A nanobody against a bacterial antibiotic biosynthesis monooxygenase

The target was a protein from Terriglobia annotated as an antibiotic biosynthesis monooxygenase, possibly one domain of it. The site combined a helical stretch with the strand that follows it, and offered a mixture of charged, polar and greasy side chains.

Target sequence: MIVLKVDMVVKPGTEEKCREYIHILQENSRQEPGCMLYIGHQSTEDSRKFMFYEQYRDHAALEAHRNAPYFQQYVNAGLDTIMEERSRDLYRAVE

Starting nanobody: EVQLVESGGGVVQPGGSLRLSCVASRISLGSTDVAWYRQTPGNQRDWLATINTGGNTVYADSVKGRFTVSRDNAKNTVYLQMNSLRPEDTALYYCRDNWRNYWGQGTLVTVSS

Co-folded model of the target and the binder:
Amino acid sequence: MIVLKVDMVVKPGTEEKCREYIHILQENSRQEPGCMLYIGHQSTEDSRKFMFYEQYRDHAALEAHRNAPYFQQYVNAGLDTIMEERSRDLYRAVE
Amino acid sequence: EVQLVESGGGVVQPGGSLRLSCVASRISLGSTDVAWYRQTPGNQRDWLATINTGGNTVYADSVKGRFTVSRDNAKNTVYLQMNSLRPEDTALYYCRDNWRNYWGQGTLVTVSS
């Protein structure tokens, strides 16, 4: 299992647009056979700050997510256009 | 160590063209989304374009139709072709590995007569 944590800050005034993209991404990603969990979050202290917590069965499942048409539409042509900052970090469970 | 190195910047007249390169060491650019950004003094970096692992591209409205991103995986290189350059395109241009969070150091483009 692979965990993807995404931290993001969006441009001022784009918070609602970001939430709209998150809803669409959650709906589509949760239907992926290899996506075990997908939850977007908005910070309680900074409305422009968002965090995604995502779980994939393996690297092949993550690759399938990255190549999905809705990823291209709502991340590459969506979130990417309104973000100021974003980082992506991968984790494995400690056994 | 992983490095992204931009090159191809320089001085060009309005209406001119430049081709920027982003070359990576120790990582494959074919396994990530690569984005181009630019920055003017006193401002945050502005997103310009992204190319994903499948070769699909997306552009900011300000550069759509003038700039083209391409990838050459054999050379581990991503390009930004900039046409019809304007004085407002003067900036420091960066490439970024969007999945591993690496930035290049930037290449300067100056558009002036």

All structures and outcomes here were computed, so every statement about binding is a prediction and not a measurement. Numbering runs sequentially along each chain, without an antibody scheme. Substitutions were always in the binder, and three-letter names denote target residues unless assigned to the binder. Each step was made on the template, the best design up to that point, and compared with it.

1. In CDR2, asparagine 52, which grazed Gln72 and Asn76, was changed to histidine. The modelled interface deteriorated sharply, and the substitution was dropped. No reliable pose emerged; the ring may have been too bulky beside the target helix.

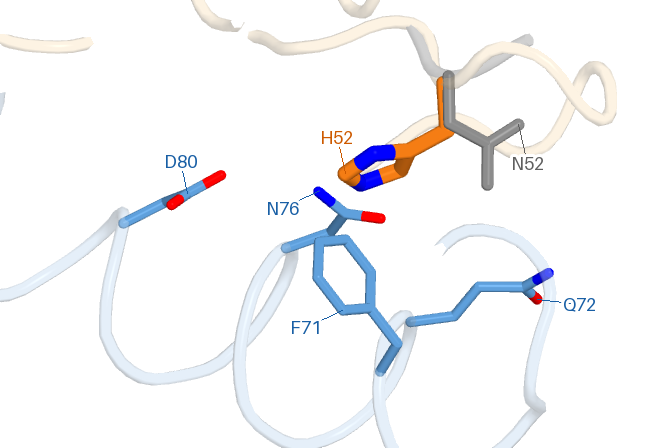
Asparagine 52 to histidine, laid onto the earlier pose near Phe71, Gln72, Asn76 and Asp80, with the old side chain gray, the new one orange and target residues blue. Only one of the repeated predictions is pictured each time, with dashes for its possible hydrogen bonds; the description keeps to bonds found in a majority of the models.

2. This step changed threonine 32 to histidine, threonine 53 to tryptophan, asparagine 98 to aspartate and tryptophan 99 to phenylalanine. The threonines had respectively brushed Arg66 and hydrogen-bonded to Asn67. In CDR3, the backbone of residue 98 had bonded to Arg88, and the tryptophan had lain against Leu4, Leu62, Arg66, Phe71 and Arg88. The variant came out far behind in the prediction and was discarded. Its placement was uncertain, and no single substitution could be blamed.

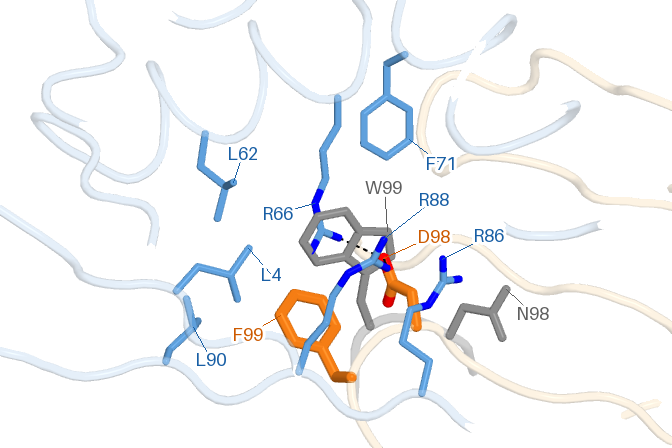
Tryptophan 99 to phenylalanine and asparagine 98 to aspartate, with Leu4, Leu62, Arg66, Phe71 and Arg88.

3. Threonine 53, the CDR2 partner of Asn67, was changed to glutamine alone. This was predicted to be damaging, and the threonine stayed. The complex had no dependable geometry. Glutamine can also hydrogen-bond, but its longer reach may have suited this partner poorly.

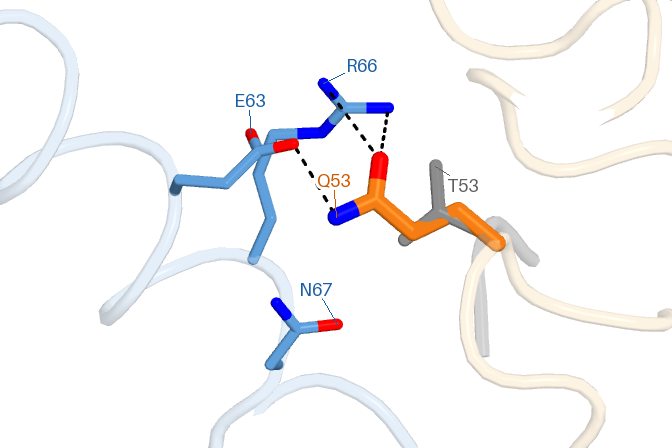
Threonine 53 to glutamine, with Glu63, Arg66 and Asn67.

4. The substitutions were threonine 32 to isoleucine, asparagine 52 to lysine, threonine 53 to asparagine and asparagine 56 to tryptophan. Residues 32 and 52 had made glancing contacts, residue 53 had bonded to Asn67, and residue 56 had both bonded to and rested on Gln72. The modelled interface deteriorated greatly, and none was kept. No trustworthy pose was found, perhaps because larger side chains crowded the face meeting the helix.

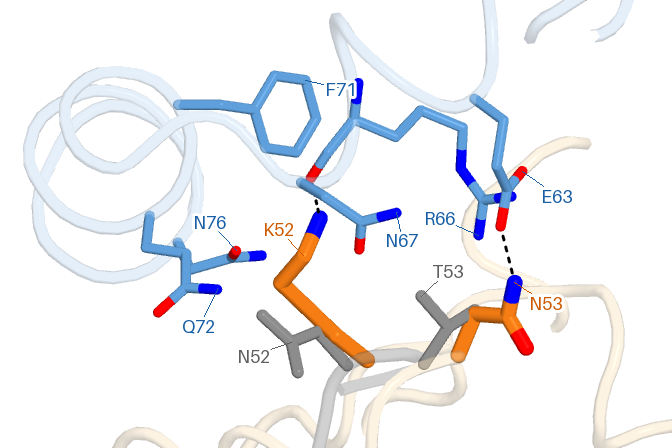
Asparagine 52 to lysine and threonine 53 to asparagine, with Arg66, Asn67, Gln72 and Asn76.

5. Next came aspartate 33 to glutamine, glycine 54 to valine, valine 58 to asparagine and asparagine 98 to glutamine. The aspartate had skimmed Arg66, Phe71, Asn76 and Arg88, and the glycine Asn67. The valine had sat against Asn76 and Ala77, while residue 98 bonded to Arg88 through its backbone. Predicted to be severely damaging, the set was rejected. Without a settled pose, the individual effects could not be separated.

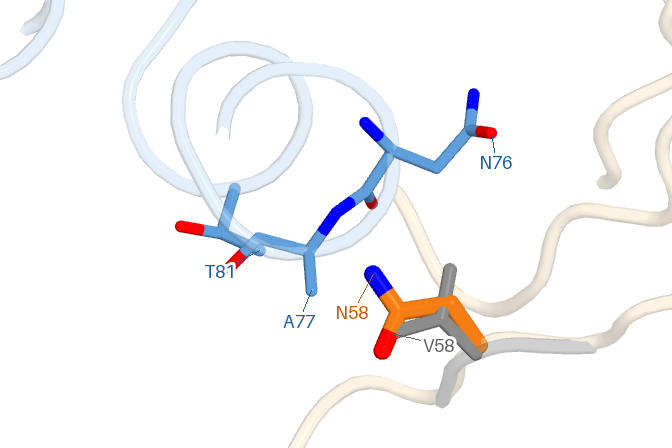
Valine 58 to asparagine, overlaid on the earlier pose beside Asn76, Ala77 and Thr81.

6. In CDR1, threonine 32, in marginal contact with Arg66, was changed to isoleucine alone. The variant fell far behind in the prediction, so the template stood. Its docking was unresolved, and so slight an original contact did not explain the loss.

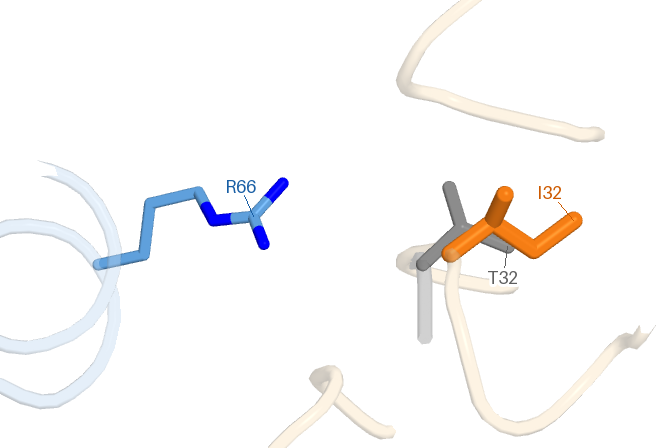
Threonine 32 to isoleucine, beside Arg66.

7. This step combined threonine 57 to serine, asparagine 98 to glutamine, arginine 100 to aspartate and asparagine 101 to aspartate. Residues 57 and 100 had lacked steady contacts. Residue 98 had made its backbone bond to Arg88, and residue 101 had leaned on Ser87 and bonded to the Arg88 backbone. The modelled interface improved, and all four entered the template. The binder's Gln98 hydrogen-bonded to Asp80 and, through its backbone, to Arg86 and Arg88. Its Asp101 formed a salt bridge with Arg86, while its Ser57 just reached Gln72 and its Asp100 had no steady partner. The framework gained bonds to Asp80 and Lys11, although the binder's Trp99 left Leu4 and Phe71. A more acidic CDR3 plausibly suited the arginine-bearing strand, but credit belonged to the group.

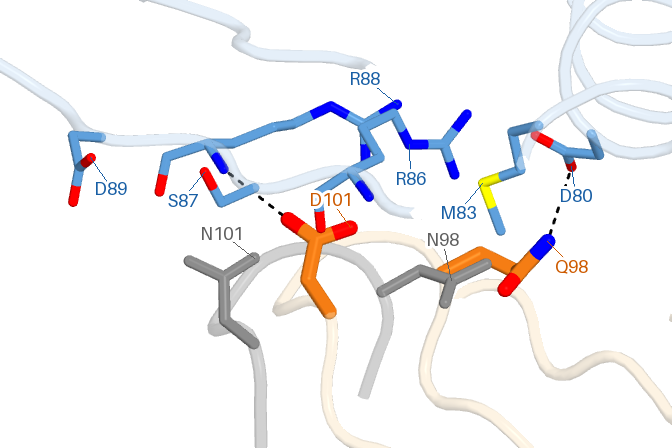
Asparagine 101 to aspartate and asparagine 98 to glutamine, with Asp80, Arg86, Ser87 and Arg88.

8. In CDR3, arginine 96 was changed to tryptophan. The arginine had touched Met83 and bonded to the backbone of Arg86, while holding its positive charge near that residue's own. The substitution was predicted to be advantageous and was carried forward. The indole ring packed against Asp80, Met83 and Arg86. Relief of charge repulsion and broader packing probably outweighed the loss, in this model, of the salt bridges to Lys11 and Arg86.

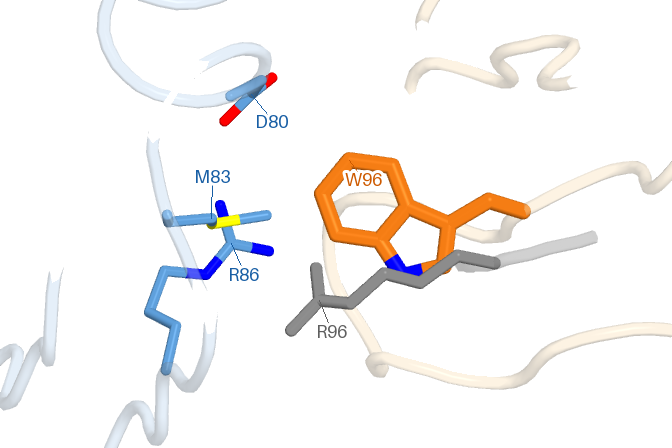
Arginine 96 to tryptophan, with Asp80, Met83 and Arg86.

9. Glycine 55, a CDR2 residue with no steady target contact, was changed to aspartate. The variant came out far ahead in the prediction and became the template. The aspartate had no steady partner either. Elsewhere, the binder's Tyr37 packed on Met83, its Gln44 bonded to Glu84 and its Asp46 regained a salt bridge with Lys11, while contacts with Glu63, Arg66 and Ala77 were lost. The effect was presumably indirect, through loop shape or overall charge.

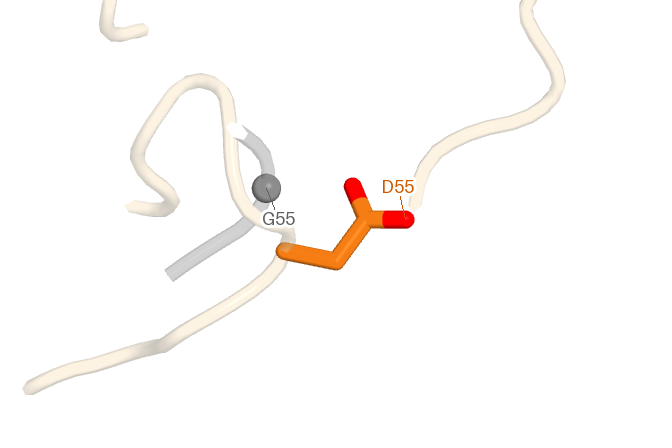
Glycine 55 to aspartate, with no target residue near enough to be drawn.

10. Aspartate 101, which now paired with Arg86 again and lay against Arg88, was changed back to asparagine. The modelled interface deteriorated steeply, and the aspartate was retained. No convincing pose remained. As the two side chains are nearly the same size, charge probably mattered here, although the gain in step 8 had come without the salt bridge.

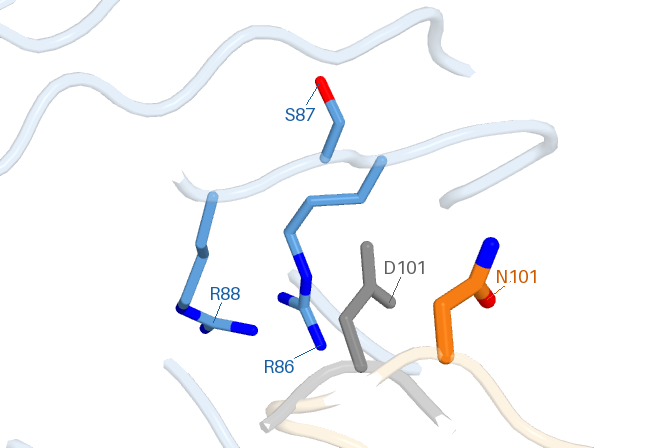
Aspartate 101 to asparagine, with Arg86, Ser87 and Arg88.

11. The changes were aspartate 33 to arginine, asparagine 56 to glycine, aspartate 100 to glutamate and aspartate 101 to serine. In that order, the old residues had bonded to Asn76, made a backbone bond to Gln72, brushed Arg88 and paired with Arg86. The combination was predicted to be highly damaging and was set aside. The binder could not be placed reliably; shedding two negative charges and adding a positive one may have contributed.

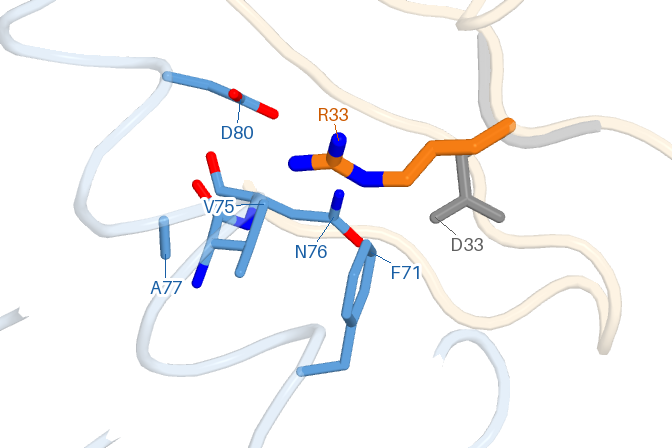
Aspartate 33 to arginine, superimposed on the earlier pose near Phe71, Asn76 and Asp80.

12. Glutamine 98 was changed to leucine. It had packed on Phe71 and Asp80, hydrogen-bonded to Asp80 and made a backbone bond to Arg86. Leucine came out far behind in the prediction and was not adopted. The pose was uncertain, but a hydrocarbon side chain could not have bonded to Asp80 and may have hindered its hydration.

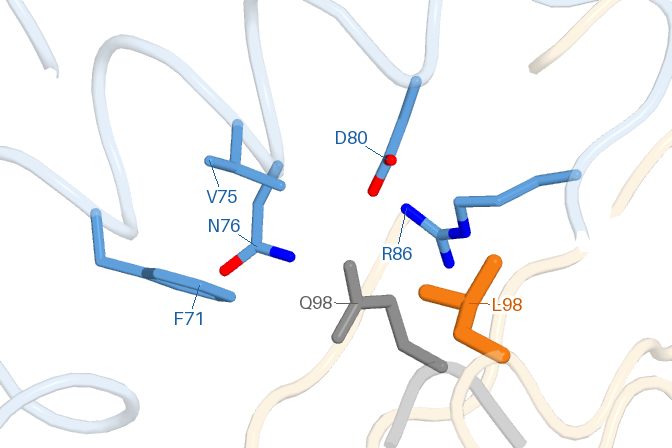
Glutamine 98 to leucine, with Phe71, Asp80 and Arg86.

13. Valine 58, nestled against Gln72 and Ala77, was changed to phenylalanine. A large deterioration of the modelled interface left the valine in place. No firm pose resulted, and the space against the helix was probably too small for a ring.

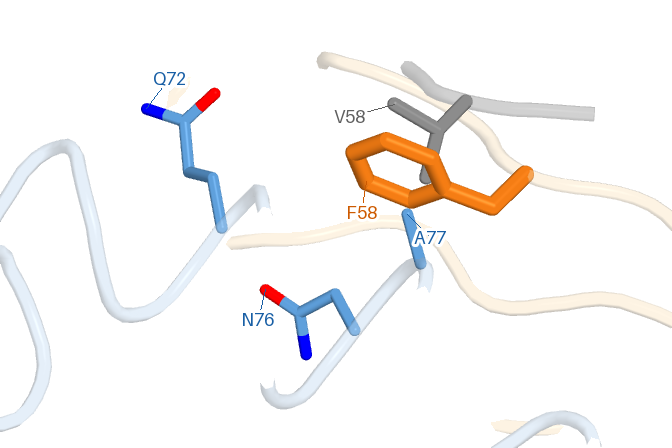
Valine 58 to phenylalanine, with Gln72, Asn76 and Ala77.

14. This step joined glycine 54 to leucine, asparagine 56 to threonine, tryptophan 96 to arginine and glutamine 98 to asparagine. The glycine had lacked steady contacts, and residue 56 had bonded to Gln72 through its backbone. The tryptophan had covered Asp80, Met83 and Arg86, and the glutamine had engaged Phe71, Asp80 and Arg86. The variant finished far behind in the prediction and was dropped. The leucine reached Asn67, and residues 56 and 98 kept their hydrogen bonds. However, the arginine brought like charge back beside Arg86, and packing on Met83 and by residue 98 disappeared, all plausible contributors.

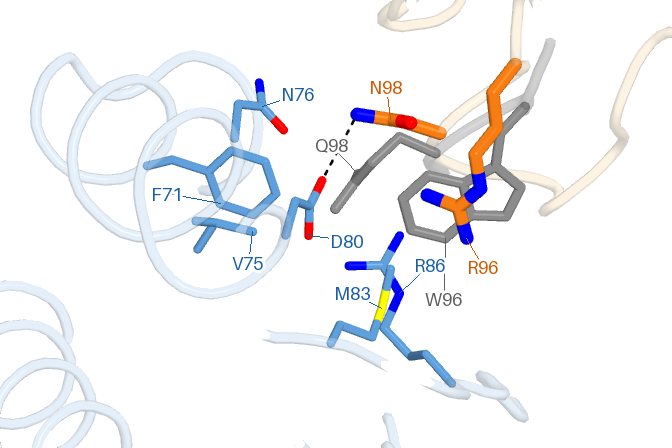
Glutamine 98 to asparagine and tryptophan 96 to arginine, with Phe71, Asp80, Met83 and Arg86.

15. Aspartate 100, at the fringe of Arg88, was changed to glutamate alone. Although it preserved the charge, this was predicted to be very damaging and was not kept. The model gave no assured pose, and the faint original contact did not account for such sensitivity.

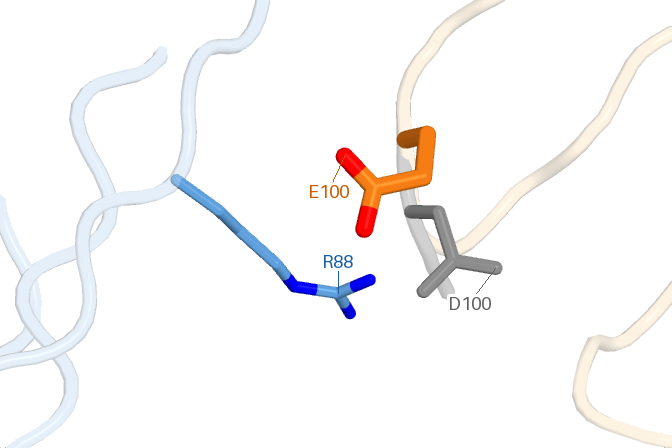
Aspartate 100 to glutamate, beside Arg88.

16. The substitutions were threonine 50 to aspartate, asparagine 52 to aspartate, tryptophan 96 to glutamate and aspartate 100 to glutamate. Residue 50 had rested on Asn76, and residue 96 on Asp80, Met83 and Arg86. Residue 52 had grazed Gln72 and Asn76, and residue 100 Arg88. The modelled interface deteriorated heavily, leaving the template unchanged. No credible pose formed. Acids near Asp80 may have been repelled, but the glutamate at 100 had already been costly alone.

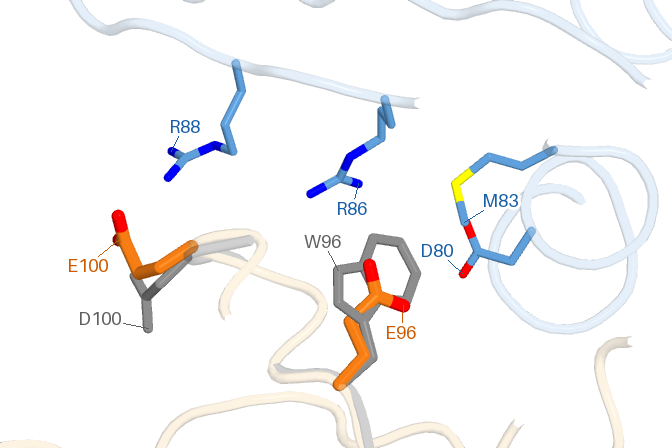
Tryptophan 96 to glutamate and aspartate 100 to glutamate, laid over the earlier pose with Asp80, Met83, Arg86 and Arg88.

17. Here the changes were serine 57 to threonine, tryptophan 96 to arginine, aspartate 100 to asparagine and aspartate 101 to asparagine. The serine had skimmed Gln72, the tryptophan had spanned Asp80, Met83 and Arg86, and the aspartates had respectively brushed Arg88 and paired with Arg86. The set came out far behind in the prediction and was rejected. Residues 57 and 100 lost touch with the target. Residues 96 and 101 bonded to the strand's backbone, but the salt bridge was gone and like charge again faced Arg86, suggesting poorer charge complementarity.

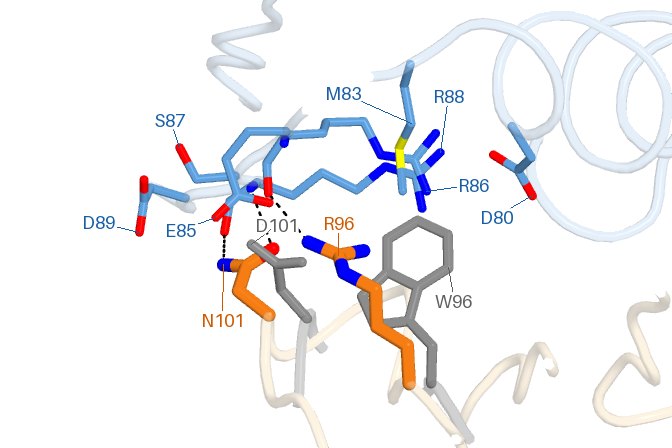
Tryptophan 96 to arginine and aspartate 101 to asparagine, with Asp80, Met83, Arg86, Ser87 and Arg88.

18. In CDR1, serine 31, by now without a steady target contact, was changed to tyrosine. The prediction marked this as strongly damaging, and the serine stayed. The tyrosine found no partner. The binder's Trp99 gained packing on Arg88, but framework contacts with Lys11, Met83 and Glu84 were lost, hinting at a shift of the whole binder.

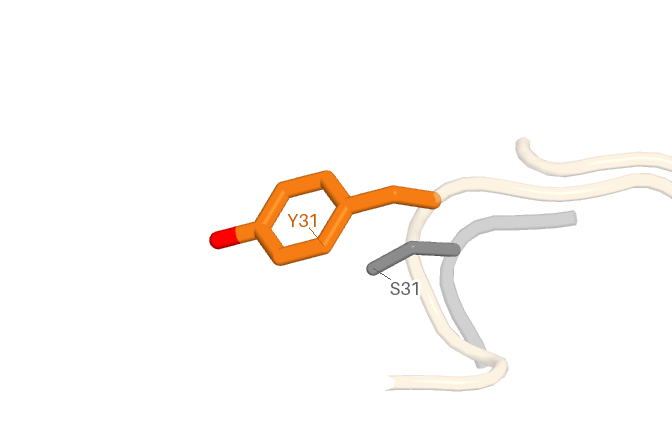
Serine 31 to tyrosine, with no target residue within drawing range.

19. Threonine 50, which lay against Asn76, was changed to leucine. The modelled interface deteriorated markedly, and the substitution was discarded. The pose was indeterminate; a larger, wholly nonpolar side chain may have fitted poorly against this polar patch.

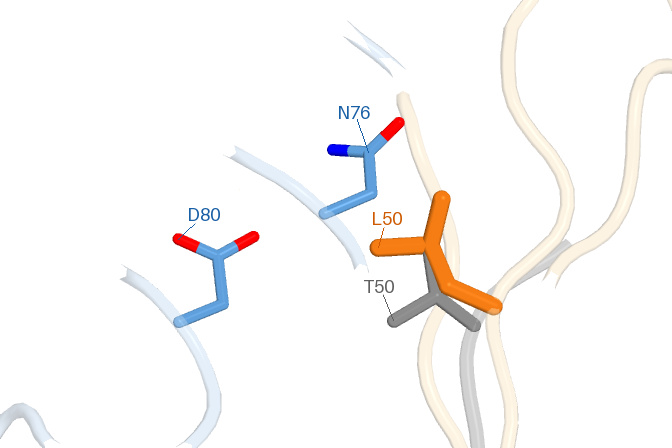
Threonine 50 to leucine, with Asn76 and Asp80.

The best design was the template from step 9, which came out far ahead of the start in the prediction and had a confidently modelled interface. It carried glycine 55 to aspartate, threonine 57 to serine, arginine 96 to tryptophan, asparagine 98 to glutamine, arginine 100 to aspartate and asparagine 101 to aspartate.

Final nanobody: EVQLVESGGGVVQPGGSLRLSCVASRISLGSTDVAWYRQTPGNQRDWLATINTGDNSVYADSVKGRFTVSRDNAKNTVYLQMNSLRPEDTALYYCWDQWDDYWGQGTLVTVSS

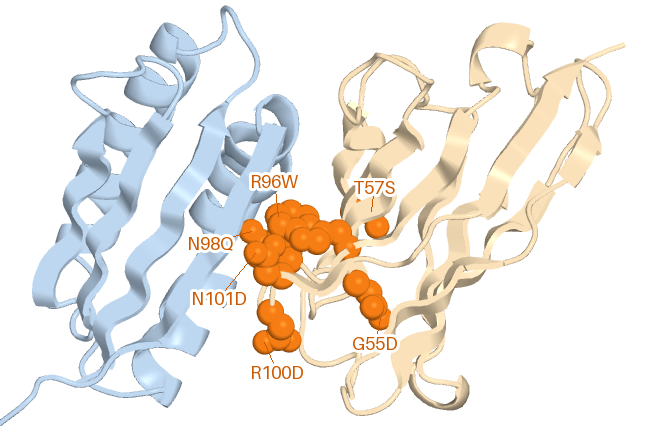
The whole final complex, with the target pale blue, the binder pale orange and side chains that differ from the start as orange spheres.

The predictions favored a CDR3 matched to the patch from Asp80 to Arg88. This meant a broad, uncharged ring at 96 against Met83 and Arg86, a polar amide at 98 reaching Asp80, and an acid at 101 facing Arg86. The binder's Trp99 lay on Arg66 and made a backbone bond to Arg88. Aspartates at 55 and 100 were also favored, for reasons the contacts left unclear.

Along the helices, the models preferred compact binder residues: aspartate 33 and threonine 50 at Asn76, threonine 53 at Asn67, asparagine 56 at Gln72 and valine 58 at Gln72 and Ala77. The framework completed the interface, with the binder's Tyr37 and Trp103 on Met83, its Trp47 on Thr81, and residues 44 to 46 meeting Lys11 and Glu84. The predictions disfavored positive charge beside Arg86, a greasy replacement at 98, a longer acid at 100, and added bulk at binder positions 31, 32, 50, 52, 53 and 58.